# Antibody variants against 3-dehydroquinate dehydratase

Target, 3-dehydroquinate dehydratase: MTQVIYVLNGPNLNLLGLREPDIYGHDTLDDIAGRLEDRAQELGLEIDMRQSNHEGHLVDWLHEAQAEGARAVLLNAGAFTHTSVALHDAIKAIRIPVIEVHLSNPHRREEFRHKSYVGMAALGTIAGFGANSYLLALEAVAQL

Starting Fv, with heavy (HC) and light (LC) chains each numbered sequentially: VH: QITLKESGPTLVKPTQTLTLTCTVSGFSVSFYSVHWIRQPPGKALEWLGVIRSAGGTGYNAAFMSRLTITKDNSKNQVVLTMNNMDPVDTATYYCARKEFLERYFEYWGQGTLVTVSS VL: DIQMTQSPSSLSASVGDRVTITCKASQDIKSFLAWYQQKPGKAPKLLIYDATSRFTGVPDRFSGSGYGTDFTFTISSLQPEDIATYFCQQNKTSPWTFGQGTKLEIK

Folding the sequences together gives this model.
Amino acid sequence: MTQVIYVLNGPNLNLLGLREPDIYGHDTLDDIAGRLEDRAQELGLEIDMRQSNHEGHLVDWLHEAQAEGARAVLLNAGAFTHTSVALHDAIKAIRIPVIEVHLSNPHRREEFRHKSYVGMAALGTIAGFGANSYLLALEAVAQL
Amino acid sequence: QITLKESGPTLVKPTQTLTLTCTVSGFSVSFYSVHWIRQPPGKALEWLGVIRSAGGTGYNAAFMSRLTITKDNSKNQVVLTMNNMDPVDTATYYCARKEFLERYFEYWGQGTLVTVSS
Amino acid sequence: DIQMTQSPSSLSASVGDRVTITCKASQDIKSFLAWYQQKPGKAPKLLIYDATSRFTGVPDRFSGSGYGTDFTFTISSLQPEDIATYFCQQNKTSPWTFGQGTKLEIK
Repeated sequence: MTQVIYVLNGPNLNLLGLREPDIYGHDTLDDIAGRLEDRAQELGLEIDMRQSNHEGHLVDWLHEAQAEGARAVLLNAGAFTHTSVALHDAIKAIRIPVIEVHLSNPHRREEFRHKSYVGMAALGTIAGFGANSYLLALEAVAQL
Repeated sequence: QITLKESGPTLVKPTQTLTLTCTVSGFSVSFYSVHWIRQPPGKALEWLGVIRSAGGTGYNAAFMSRLTITKDNSKNQVVLTMNNMDPVDTATYYCARKEFLERYFEYWGQGTLVTVSS
Repeated sequence: DIQMTQSPSSLSASVGDRVTITCKASQDIKSFLAWYQQKPGKAPKLLIYDATSRFTGVPDRFSGSGYGTDFTFTISSLQPEDIATYFCQQNKTSPWTFGQGTKLEIK
């Protein structure tokens, strides 16, 4: 039975590649999903890629990932990274590994982005490599 | 208004290379993936492959050795090239588009029938 | 690849009849299933996505149900304009695969 990686994306990431390409690059989430799916197939894994602007959806999907026996979660929580105790607590409540993912390096941006509630609970963080941050995180969880 | 239209030859001889062009309007191939799907007469649809907005491609393994999908962003065109055609490749060929992260095809071209025969 | 088996392969019914078409997946696809209508000489038209959700503008007489491997498409009251071939598509695992279709005719 092929193991699934949940790839969860927070607010505004549905606009990736369409706005602010100088900051986030030209890859859309659909492009990233395709690249992840291609690589996951080589690794014997499947991708379940989702996006929501709603904090509760991300919390519920973290719970679902455990209930469905997912191998791991790659989480780019967007702005909720810096504000969400709910996501922090959800990550700690589940037993599967969660990798924090960012396209940009938050430490090179505004001071309010330097704190990550997601990062405080996640197994690890991969940030600052654009779309490649997702691919690197996939490689990392494949080694677990 | 979103449209896709397939164009190219309707008759190809065995061993020849098929080239089909999908011309789109109402959206940009710089921002949306375009898929190729074919339907042999009286048979199920077969997904062939995709070219993504950033230029990456994905192919069905059954066709991968003969299939190339390319695009020209400035012309808003996607091109299917399939080598070594055989009579079993006779089908209606469609290009299609989906919304971001959706896994179903909302927009289809009208299709073009390609017959492969001597 | 995930195989999609549709039944029946063809069906004749009268206007007003309830029509049921089934689709079976060779593996668990959860709710990752779509239903399409294809009229002769035309491209497919999406009717149902995520197994149960009607696409925008699709009449209420069309519905879908199922989860896992067994899925059902229903036309609650057949209309003359519903003459078409209907087919399912799994979209859980690449390559996305399609059922061979059910040809629907009016008696």

All structures and changes in binding described here are computed predictions, and none has been checked by experiment.

## Variant 1

Q: HC S53 hydrogen-bonds to target D31, HC K98 forms a salt bridge with target D30, and HC L101 rests on target L29 while its backbone bonds to D30. What do HC S53L, K98R and L101I do together?

A: Computed binding goes down sharply, and the start remains the running best. No reliable pose emerges to show new contacts. Leucine cannot make serine's side-chain hydrogen bond, which may contribute, but no mutation is isolated.

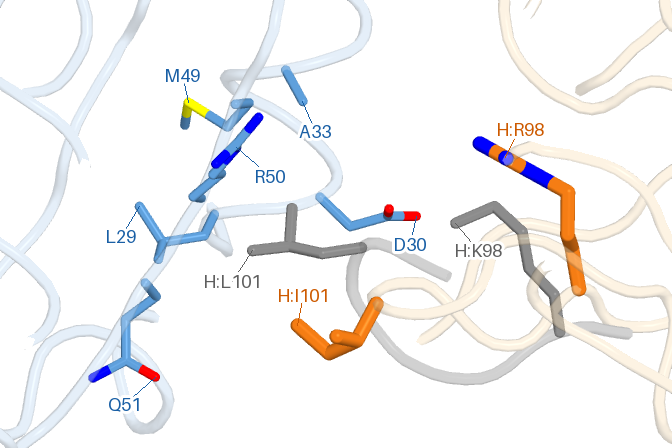
HC L101I and K98R overlaid on the earlier pose, with old side chains gray, new ones orange and target residues, including L29, D30 and Q51, blue. Dashes in these pictures mark polar contacts in a single prediction; the text counts only contacts that most of the models share.

## Variant 2

Q: HC F31 lies against target L18, HC F100 against target T28, and LC F32 grazes target D48. How does a variant with HC F31S, HC F100V and LC F32Y fare?

A: It is predicted to bind far better and becomes the running best. LC Y32 presses on target D48 and hydrogen-bonds to both D48 and R50. HC V100 meets target D30, while HC S31 only brushes target L18 and T28. HC R103 gains a salt bridge with target D48, and its hydrogen bond moves from the backbone of target I47 to that of M49. The tyrosine hydroxyl plausibly suits its charged neighbors, though the credit cannot be divided.

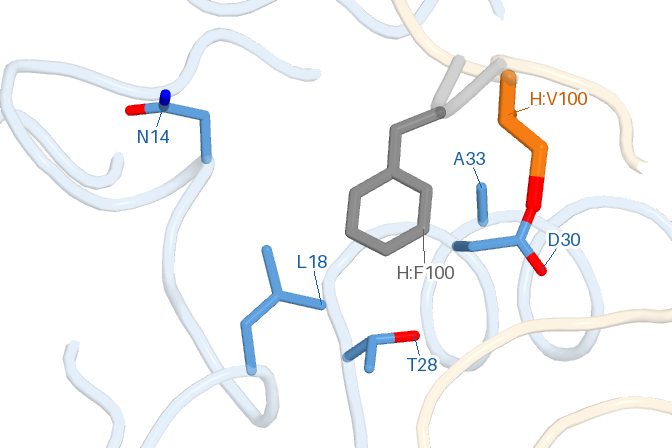
HC F100V near target L18, T28 and D30.

## Variant 3

Q: HC R52 touches target D31 and G34 and pairs with D38, HC V100 contacts target D30, and LC T93 hydrogen-bonds to target E46. What follows from HC R52G, HC V100F and LC T93R?

A: The modelled interface deteriorates badly, so variant 2 stays. The antibody sits differently, with HC G52 skimming target E42, HC F100 on target L136 and E139, and LC R93 touching target G34 and pairing with E37. Removing HC R52 may release an anchor on the acidic helix.

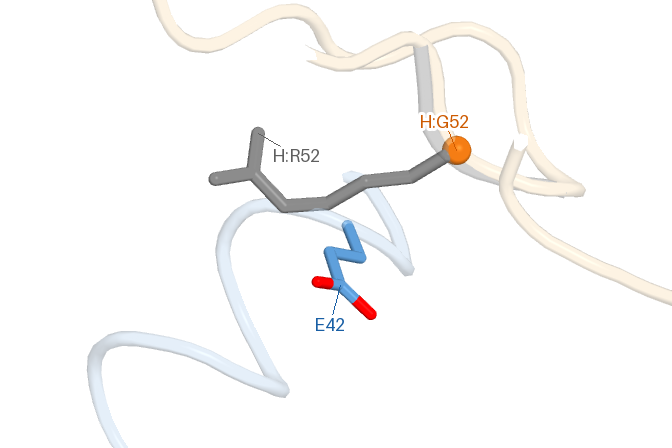
HC R52G near target E42, with the old binder overlaid on the new pose.

## Variant 4

Q: HC S30 has no lasting target contact, HC R52 meets target D31, G34 and D38, and HC L101 touches target L29 and Q51. What is the effect of HC S30A, R52D and L101I?

A: The calculation strongly disfavors the set, and it is dropped. The antibody cannot be placed with confidence. One likely factor is repulsion, since aspartate brings a negative charge to an already acidic stretch of the target.

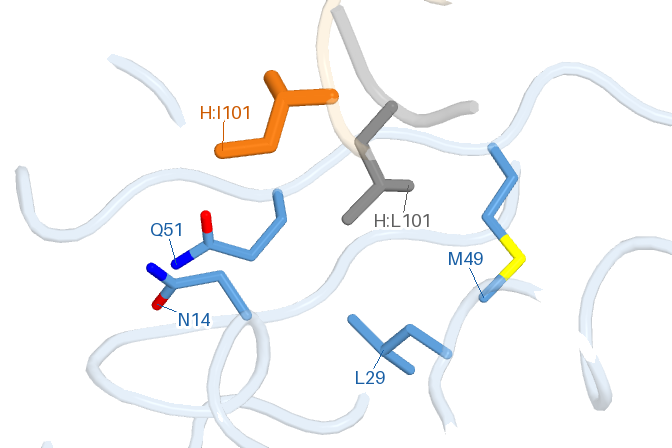
HC L101I overlaid on the earlier pose, near target L29, M49 and Q51.

## Variant 5

Q: HC V100 touches target D30, and LC S94 has no steady partner. HC R103 pairs with target D48 and bonds to the M49 backbone, but lies near the like-charged R50. What about HC V100N, HC R103M and LC S94Q?

A: Together they are expected to hurt, leaving variant 2 the running best. HC N100 bonds to the backbone of target N14 and D30 and leans on L29, HC M103 holds no stable contact, and LC Q94 grazes target E37. HC R52 gains salt bridges with target D30 and E37, while LC K92 loses its bridge to target E46. These mixed gains and losses do not clearly explain the result.

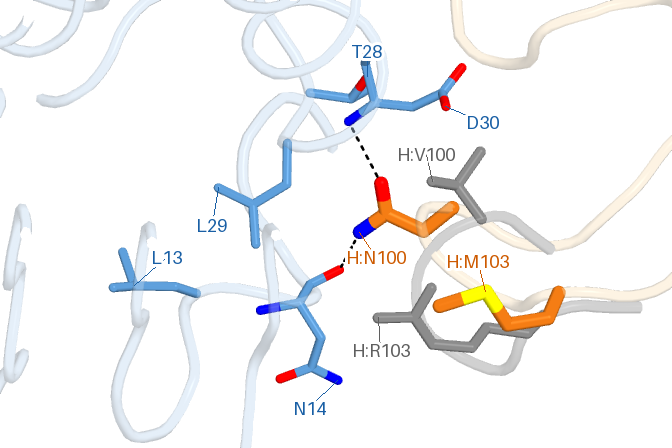
HC V100N and R103M with target N14, L29 and D30, the old binder overlaid on the new pose.

## Variant 6

Q: In CDR-H3, HC V100 sits on target D30 and HC L101 on target L29 and Q51, while LC S31 in CDR-L1 has no steady contact. What happens with HC V100Y, HC L101I and LC S31D?

A: Computed binding goes up, and all three mutations carry forward. HC Y100 still touches target D30, HC I101 keeps only target Q51, and LC D31 finds no lasting partner. HC R103 loses its bonds to target D48 and M49. The contacts do not account for the gain.

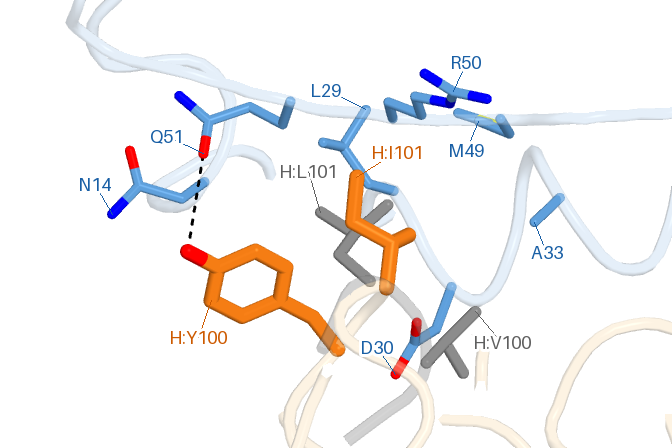
HC L101I and V100Y near target L29, D30 and Q51.

## Variant 7

Q: HC Y100 rests against target D30. What does removing its hydroxyl through HC Y100F do?

A: The modelled interface improves, making this the running best. HC F100 nestles against target L29, D30, A33 and M49. As the only mutation, it earns the credit. Without a hydroxyl that needs water or a hydrogen-bond partner, the ring probably settles more easily onto this largely nonpolar patch.

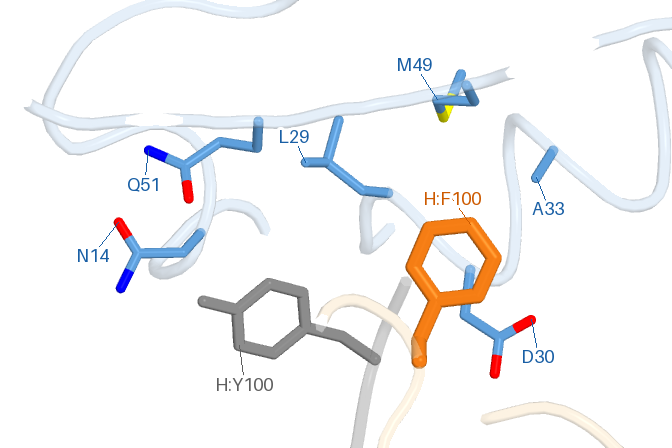
HC Y100F among target L29, D30, A33 and M49.

## Variant 8

Q: HC F100 covers that patch, LC K30 forms a salt bridge with target E68, and LC Y32 bonds to target D48 and R50. How do HC F100R, LC K30D and LC Y32F affect the design?

A: It is predicted to bind much worse, and variant 7 stands. There is no dependable pose, but each mutation has a plausible cost. Arginine brings charge to a nonpolar surface, aspartate could repel target E68, and phenylalanine lacks the hydrogen-bonding hydroxyl.

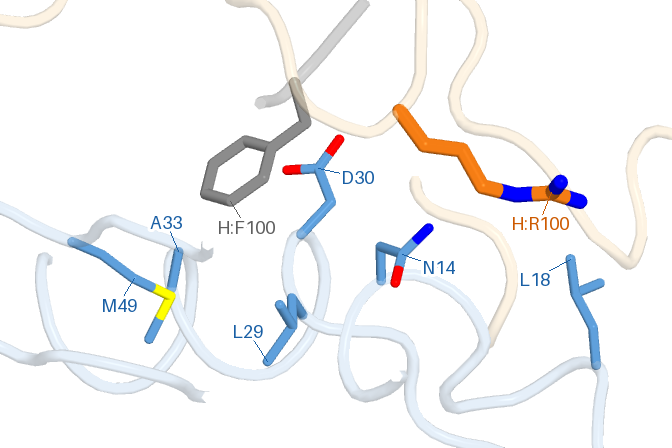
HC F100R overlaid on the earlier pose, near target L29, D30, A33 and M49.

## Variant 9

Q: HC S33, in CDR-H1, hydrogen-bonds to target D30. What comes of HC S33R alone?

A: Computed binding falls steeply, and the serine is kept. The model settles on no clear pose. Although arginine complements an aspartate in charge, it is probably too long for a spot where serine already reaches its partner.

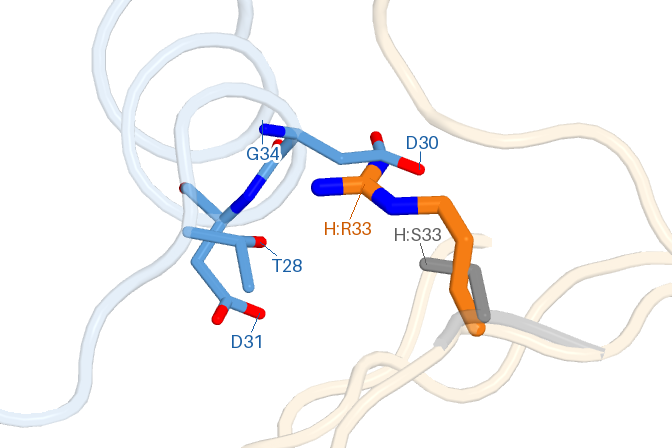
HC S33R overlaid on the earlier pose, near target T28, D30 and D31.

## Variant 10

Q: HC S33 bonds to target D30, HC R103 lies near the positive target R50, and LC T93 bonds to target E46. Where do HC S33N, HC R103W and LC T93H lead?

A: The combination is heavily disfavored by the calculation and is set aside. Its placement is uncertain. Tryptophan removes a like-charge pairing, but its bulk, or the replacement of two small hydroxyl residues, may cost more than that saves.

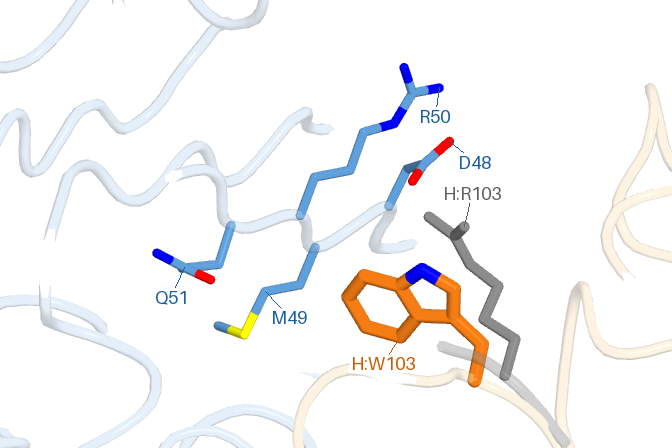
HC R103W overlaid on the earlier pose, near target D48, M49 and R50.

## Variant 11

Q: HC S53, in CDR-H2, hydrogen-bonds to target T28 and D31, and its backbone also bonds to D31. What does HC S53N change?

A: This single mutation is expected to hurt greatly, so variant 7 remains the running best. No trustworthy pose results. Asparagine is also polar, but its larger amide probably cannot reproduce the serine's close hydrogen-bond geometry at the start of the target helix.

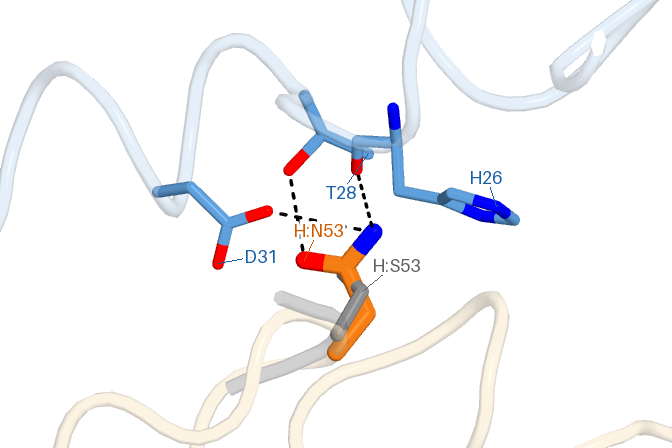
HC S53N beside target H26, T28 and D31.

## Variant 12

Q: HC R52 now lies along target D30, D31 and G34, with a salt bridge to D30. HC S53 bonds to target T28 and D31, and LC T93 to target E46. How do HC R52Y, HC S53K and LC T93Y compare?

A: Far worse binding is predicted, and none is retained. The new contacts cannot be assigned reliably. A lysine one position along presumably cannot replace the arginine's salt bridge, and it also takes away the serine hydroxyl.

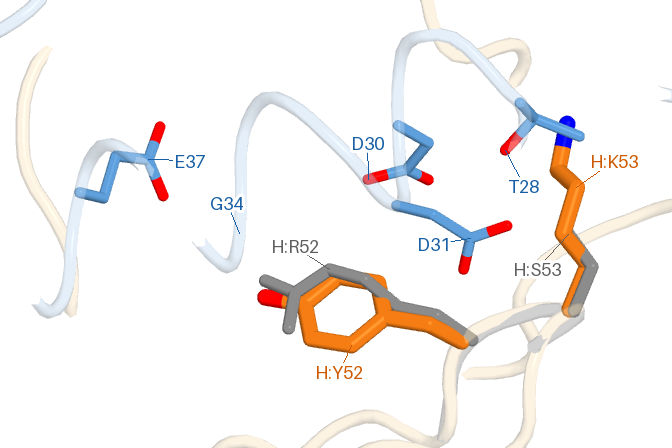
HC R52Y and S53K overlaid on the earlier pose, near target T28, D30, D31 and G34.

## Variant 13

Q: HC A54 touches target D31 and bonds to it through the backbone. HC F100 covers target L29, D30, A33 and M49, and LC T93 bonds to target E46. What results from HC A54S, HC F100Y and LC T93R?

A: The modelled interface deteriorates, and variant 7 holds. HC S54 adds a hydrogen bond to target D31, and LC R93 forms a salt bridge with target E46. HC Y100 touches target A33, E37 and M49 and bonds to D30 and the I47 backbone, but leaves L29. Meanwhile HC S53 loses its backbone bond to target D31, and HC E99 approaches the like-charged target D30. The new polar contacts seem not to repay these disturbances, consistent with the preference for phenylalanine in variant 7.

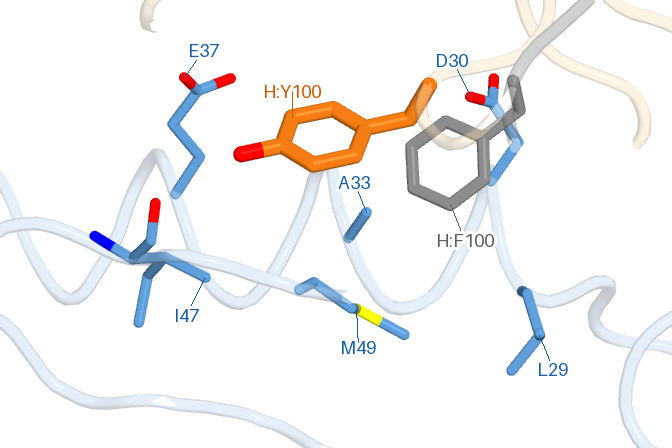
HC F100Y among target D30, A33, E37, I47 and M49.

## Variant 14

Q: HC F100 occupies the patch around target L29 and M49, HC I101 touches target Q51, and LC Y32 bonds to target D48 and R50. What do HC F100R, HC I101Q and LC Y32H bring?

A: Computed binding drops by a wide margin, leaving the running best unchanged. With no convincing pose, the cause is uncertain. CDR-H3 loses two hydrophobic side chains, and histidine may be too short to reach the tyrosine's partners.

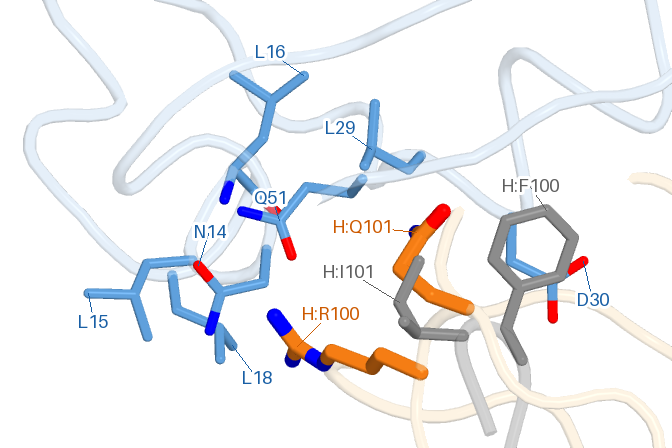
HC F100R and I101Q overlaid on the earlier pose, near target L29, D30 and Q51.

## Variant 15

Q: HC A54 contacts target D31, HC I101 contacts target Q51, and LC K30 pairs with target E68. What is predicted for HC A54G, HC I101L and LC K30S?

A: They are expected to hurt severely and are not adopted. The binding geometry is unresolved. Serine gives up the salt bridge and glycine may loosen CDR-H2, though neither effect can be separated from the return to leucine.

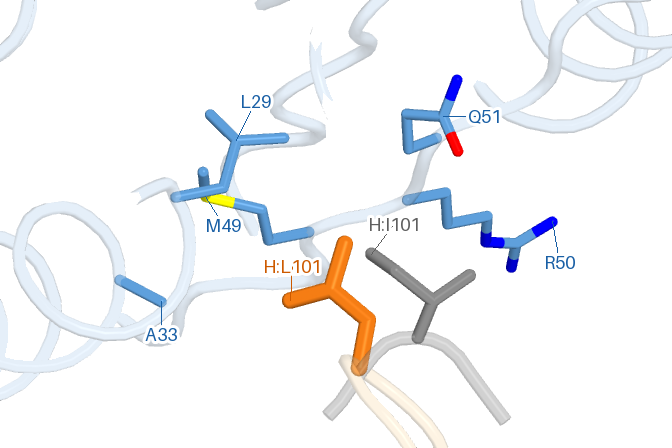
HC I101L near target L29, M49 and Q51.

## The resulting design

Variant 7 is the overall best: VH: QITLKESGPTLVKPTQTLTLTCTVSGFSVSSYSVHWIRQPPGKALEWLGVIRSAGGTGYNAAFMSRLTITKDNSKNQVVLTMNNMDPVDTATYYCARKEFIERYFEYWGQGTLVTVSS VL: DIQMTQSPSSLSASVGDRVTITCKASQDIKDYLAWYQQKPGKAPKLLIYDATSRFTGVPDRFSGSGYGTDFTFTISSLQPEDIATYFCQQNKTSPWTFGQGTKLEIK

It carries HC F31S, HC L101I, LC S31D and LC F32Y, with HC position 100 back at its starting phenylalanine. It is predicted to bind far better than the start, and its interface is modelled with confidence.

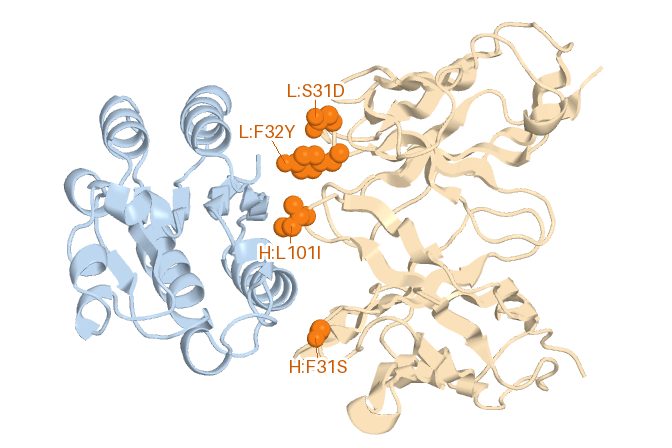
The final complex, with the target pale blue, the binder pale orange and side chains that differ from the start as orange spheres.

## What this target wants

Around target T28, D30 and D31, the predictions favor small hydrogen-bonding residues and one well-placed positive charge: HC S33, S53 and A54 alongside HC R52. On the patch formed by target L29, A33 and M49, they favor phenylalanine over tyrosine at HC 100, with the hydrophobic HC I101 next door on target Q51. Single mutations support HC S33, S53 and F100, while the other preferences are inferred from combinations.

In the light chain, the favored arrangement has LC Y32 bonding to target D48 and R50, LC K30 pairing with target E68, and LC K92 and T93 engaging target E46.

The calculations argue against larger side chains at HC 33 and 53. More tentatively, they also disfavor arginine at HC 100, removing or reversing the charge of HC R52 or LC K30, and replacing LC Y32 or T93.